# A minibinder against the GGDEF domain of DgcS

The target was the GGDEF domain of DgcS, a diguanylate cyclase from Shewanella oneidensis. Enzymes of this family make the bacterial messenger cyclic di-GMP.

Target sequence: GSVSLIVLDLDNFKKLNDKYGHKCGDYILKEFGDIIRSSIRSTDQAFRIGGDEFVVIVQGNIHAAGLLCERIVSATNTHASFHQFGVSCSLGAAEASETMEAEQLYEQADKTLYQAKASGRNCYKLSPT

The starting design was a 73-residue minibinder: MSEEEREFFEKVKEVISEYAGGGPADDEELFRLGKKLFLLMLELVMKDLENKELRREIAEVMEEIRKAIEERR

The site included a nonpolar surface formed by the target's Leu5, Phe47, Ile49, Val55, Ile57 and Tyr106, against which the binder's second helix lay. The first helix ran beside the target's loop and strand from Ser42 to Arg48.

All structures and changes in binding described here were predicted by computation, not measured. Each candidate carried one swap in the binder and was compared with the incumbent, the best design up to that point.

## The first helix and the target strand

Versus the starting design, Ile16Arg was predicted to bind slightly better. Isoleucine had rested against the target's Ala46 and Phe47. Arginine lay against Gln45 and Phe47 and hydrogen-bonded to the backbone of Ala46, while the binder's Lys13 let go of the target's Ser42 and Gln45. This trade may explain why the gain was small. The candidate became the incumbent.

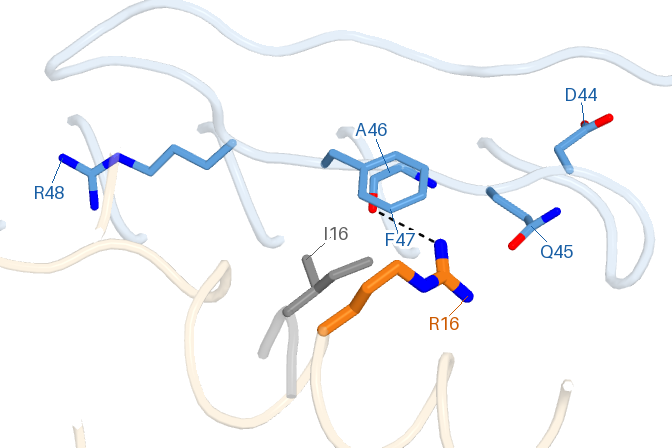
Ile16Arg beside the target's Gln45, Ala46 and Phe47, with the old side chain in gray, the new one in orange and target residues in blue. Dashes in these pictures mark polar contacts in a single prediction; a bond that most other predictions lack is treated as absent in the text.

Ala20Tyr amounted to a neutral swap for predicted binding. Alanine had only grazed the target's Arg37 and Arg48, whereas tyrosine spread over both, reached Ala46, Phe47 and Phe54, and hydrogen-bonded to the backbone of Gly33. The binder's Tyr19 lost its bond to the backbone of target Arg48, perhaps offsetting the added surface. Alanine stayed.

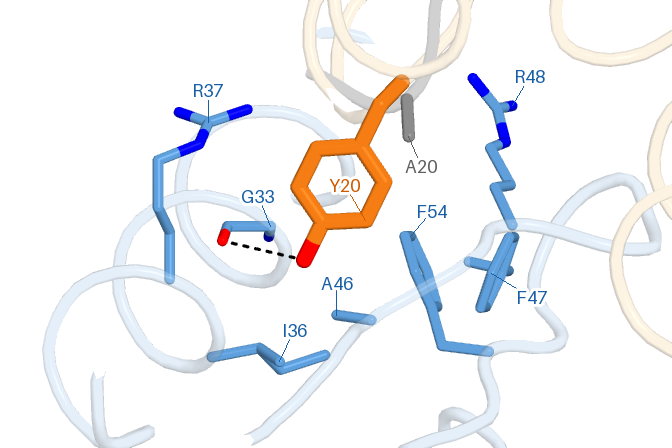
Ala20Tyr among the target's Gly33, Arg37, Arg48 and Phe54.

## The second helix and the connecting loop

With Phe31His built in, the binder was modelled as an equally tight partner. Phenylalanine, on the second helix, had covered the target's Arg48, Ile49, Gly50 and Gly51. Histidine kept all but Ile49, which suggested that a smaller, more polar ring could serve against this glycine-rich loop. The swap was not retained.

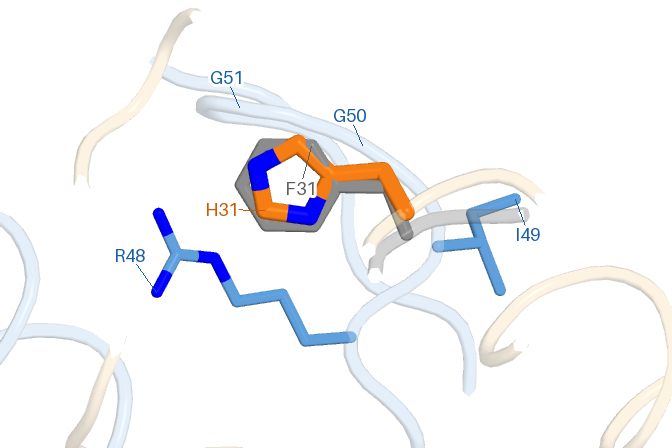
Phe31His against the target's Arg48, Ile49, Gly50 and Gly51.

The prediction for Gly23Asp was that binding would stay about the same. This loop glycine had hydrogen-bonded through its backbone to the target's Arg48, but aspartate found no lasting contact despite its complementary charge. In possible compensation, the binder's Val12 met target Phe47, and its Lys13 regained the backbone of target Ser42. The incumbent stood.

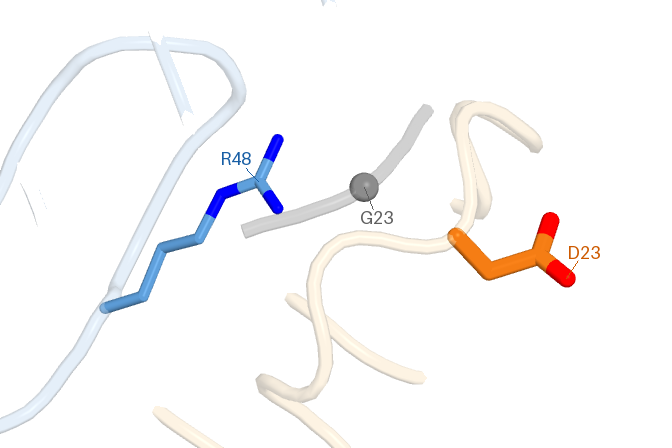
Gly23Asp near the target's Arg48.

Introducing Phe38Trp brought a decline in predicted binding. From the second helix, phenylalanine had nestled among the target's Leu5, Phe47, Ile49, Val55, Ile57 and Tyr106. Tryptophan lost Ile57, and the binder's Gly23 and Phe31 both parted from target Arg48. The larger ring seemed to fit only by disturbing other contacts, and it was discarded.

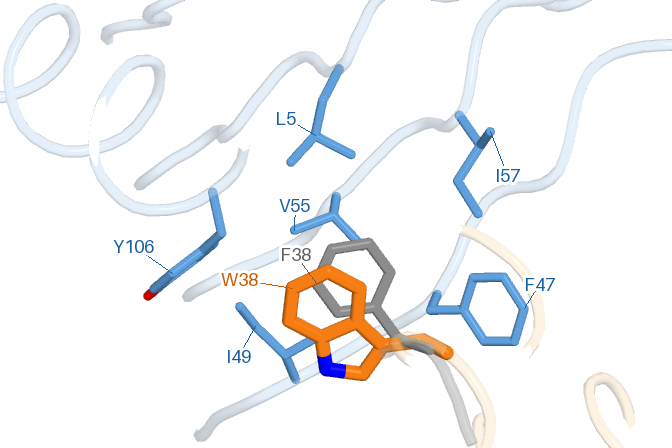
Phe38Trp among the target's Leu5, Phe47, Ile49, Val55, Ile57 and Tyr106.

Against the incumbent, Gly22Glu was computed to bind about equally well. The loop glycine had scarcely reached the target's Lys30 and Arg48. Glutamate formed a salt bridge with target Arg37 but also approached Asp34, so attraction and repulsion may have cancelled. Glycine was kept.

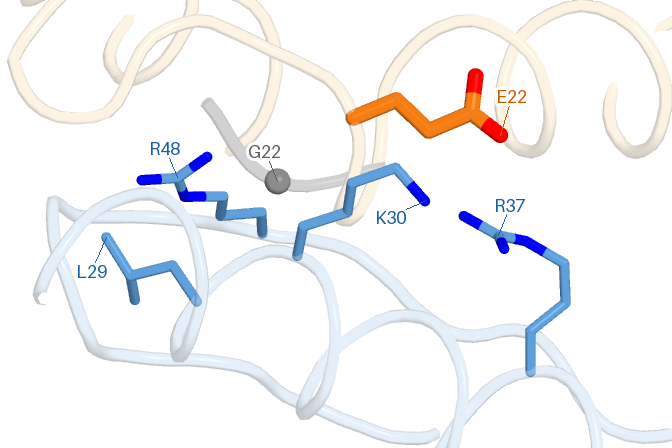
Gly22Glu near the target's Lys30, Arg37 and Arg48.

Phe38Ile was best read as a downgrade to predicted binding. Isoleucine held the target's Phe47, Ile49, Val55 and Tyr106 but no longer reached Leu5 or Ile57. The binder shifted on the target, and its Arg16 lost hold of the strand. A shorter, branched side chain apparently could not fill the ring's place, and Phe38 remained.

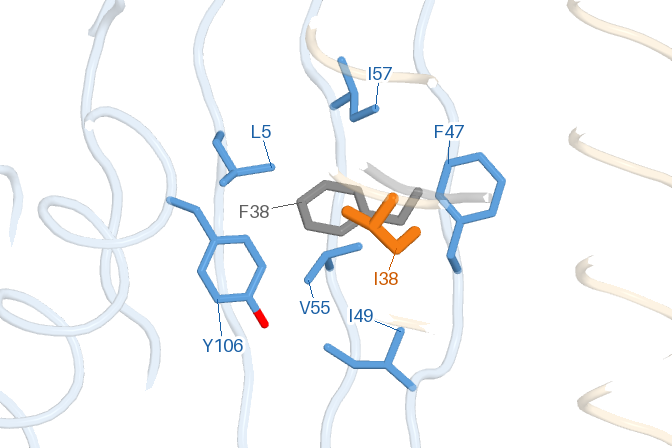
Phe38Ile with the target's Leu5, Phe47, Ile49, Val55, Ile57 and Tyr106.

## Along the target from Ser42 to Arg48

Once Arg16Ala was engineered in, the target was predicted to find the binder a tighter partner. Alanine gave up arginine's contacts with the target's Gln45 and Ala46 and touched only Phe47. Meanwhile the binder's Val12, Lys13 and Ala25 engaged the target's Phe47, Ser42 backbone and Gly51, respectively. Alanine may have let the helix settle more comfortably, and the order of preference here (alanine, arginine, isoleucine) also matched their tendency to form helices. This candidate became the incumbent.

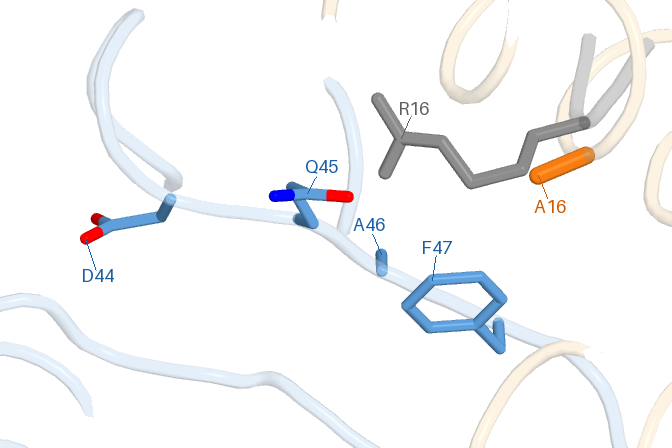
Arg16Ala beside the target's Gln45, Ala46 and Phe47.

The calculations suggested that Gly23Tyr strengthened binding. Tyrosine made the same backbone hydrogen bond to the target's Arg48 as glycine had, and the binder's Phe31 slipped off target Ile49, so the contacts did not explain the gain. Replacing glycine may have stiffened the loop, although aspartate had brought no benefit there. Tyr23 was carried forward with Ala16.

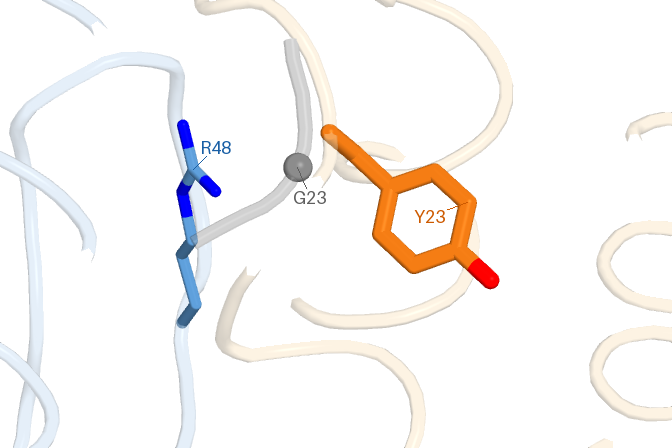
Gly23Tyr next to the target's Arg48.

Introducing Lys13Arg gave no appreciable shift in modelled binding. Lysine, on the first helix, had leaned on the target's Gln45 and bonded to the backbone of Ser42. Arginine leaned on Ile40 and bonded to the backbones of Arg41, Ser42 and Asp44. Such bonds compete with water, which may be why they added little. Lysine stayed.

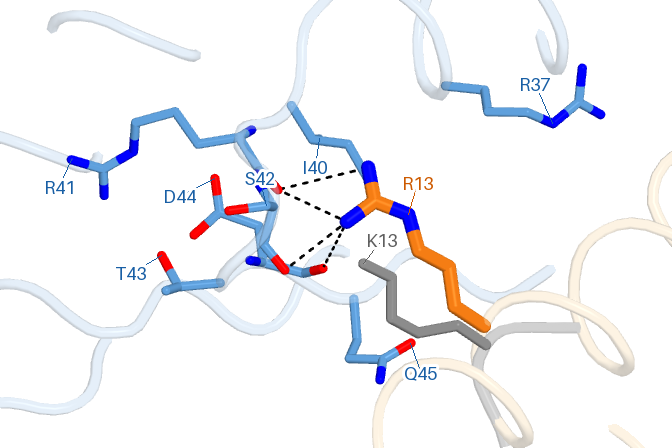
Lys13Arg beside the target's Ile40, Arg41, Ser42, Asp44 and Gln45.

Compared with the incumbent, Phe9Tyr was expected to bind about as well. Both rings reached from the first helix to the target's Gln45, and tyrosine added hydrogen bonds to Gln59 and the backbone of Thr43. These perhaps only repaid the cost of stripping water from the hydroxyl. The swap was set aside.

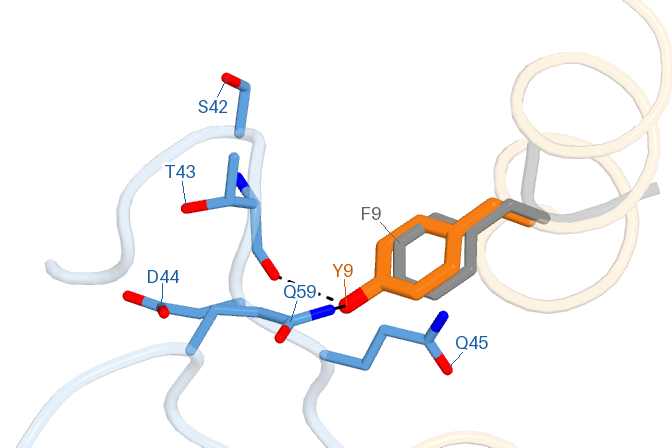
Phe9Tyr near the target's Thr43, Gln45 and Gln59.

## The nonpolar surface and its margins

Phe38Trp, now made alongside Ala16 and Tyr23, counted as a large downgrade to predicted binding. Tryptophan again lost the target's Ile57, while the binder's Tyr19 left target Arg48 and its Ala25 left target Phe13. The added bulk again appeared to unsettle distant contacts, and the candidate was dropped.

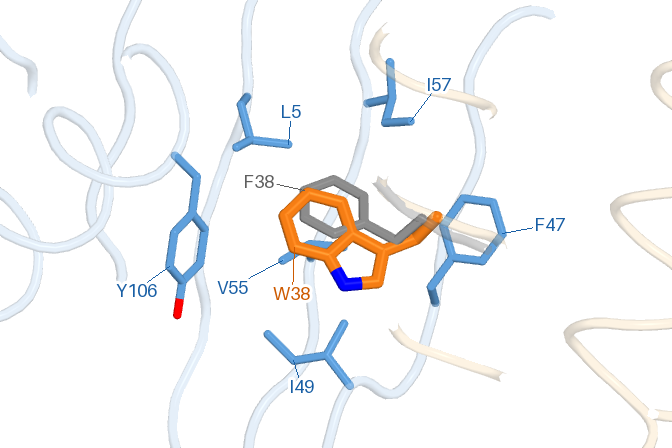
Phe38Trp surrounded by the target's Leu5, Phe47, Ile49, Val55, Ile57 and Tyr106.

With Ala25Leu in its loop, the binder was modelled as a looser partner. Alanine had tucked against the target's Phe13 and Gly51, whereas leucine left both and merely brushed Arg48. The binder's Tyr23 exchanged its backbone bond to target Arg48 for one from its side chain. Leucine was probably too large for the niche and was not kept.

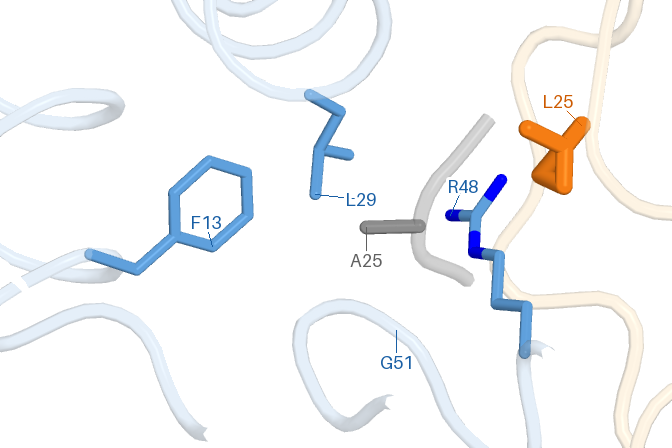
Ala25Leu near the target's Phe13, Arg48 and Gly51.

The forecast for Val45Phe was essentially unchanged binding. Valine, on the second helix, had touched only the target's Val3, and phenylalanine extended to Gln45, Ile57 and Gln59 as well. The binder's Tyr19 and Tyr23, however, lost their hydrogen bonds to target Arg48, plausibly cancelling the gain. Valine remained.

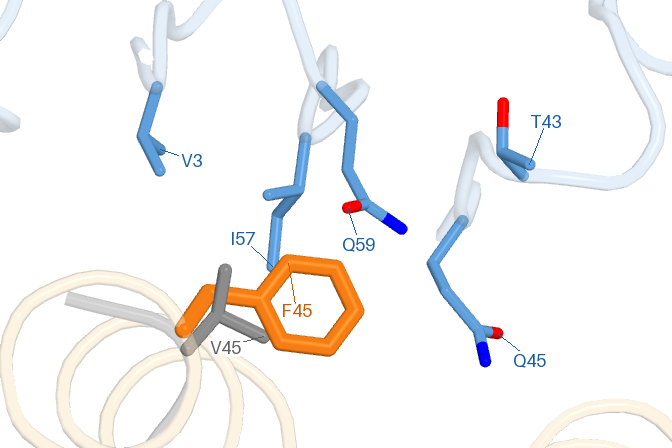
Val45Phe against the target's Val3, Gln45, Ile57 and Gln59.

Introducing Ala25Thr produced a decline in computed binding. Threonine kept alanine's contacts with the target's Phe13 and Gly51, but the binder's Tyr23 lost its backbone bond to target Arg48. As with leucine, a side chain larger than a methyl group may have displaced the loop. Alanine was retained.

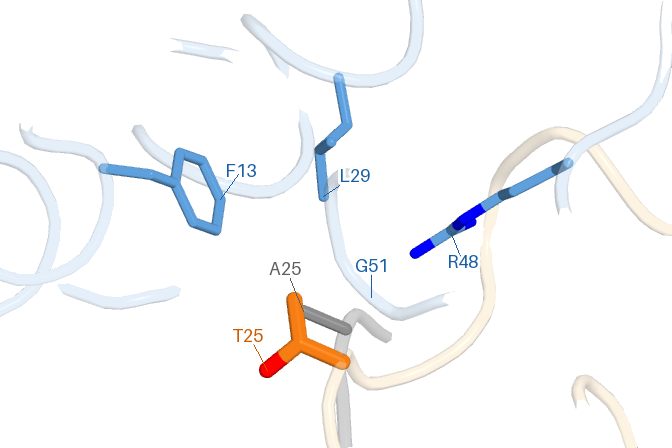
Ala25Thr beside the target's Phe13, Arg48 and Gly51.

## The interface as a whole

The best design differed from the start by Ile16Ala, reached by way of arginine, and Gly23Tyr. It was predicted to bind far better than the starting design, with a confidently modelled interface.

Final sequence: MSEEEREFFEKVKEVASEYAGGYPADDEELFRLGKKLFLLMLELVMKDLENKELRREIAEVMEEIRKAIEERR

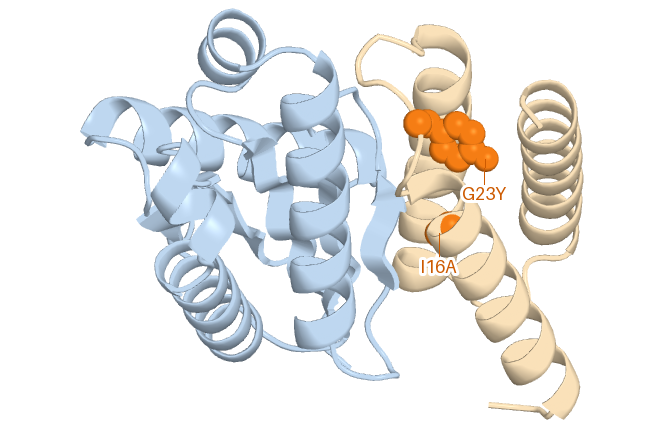
The final complex, with the target in pale blue, the binder in pale orange and the changed side chains, Ala16 and Tyr23, as orange spheres.

The predictions favored a binder that set Phe38 into the nonpolar surface around the target's Phe47, Val55 and Ile57, where neither the larger tryptophan nor the smaller isoleucine served as well. The binder's Leu37, Met41, Leu42 and Met46 extended this hydrophobic face, although they were never varied. On the first helix, the predictions preferred alanine at position 16, with a basic side chain at 13 reaching the backbone of target Ser42. In the loop they preferred tyrosine at 23, its backbone bonded to target Arg48, and a small alanine at 25 against target Phe13 and Gly51.

The changes to avoid, by these predictions, were resizing the side chain at binder position 38 and adding bulk at 25. Extra hydrogen bonds, a salt bridge beside a like charge and larger rings at the margins brought no clear predicted gain, and often came with lost contacts elsewhere.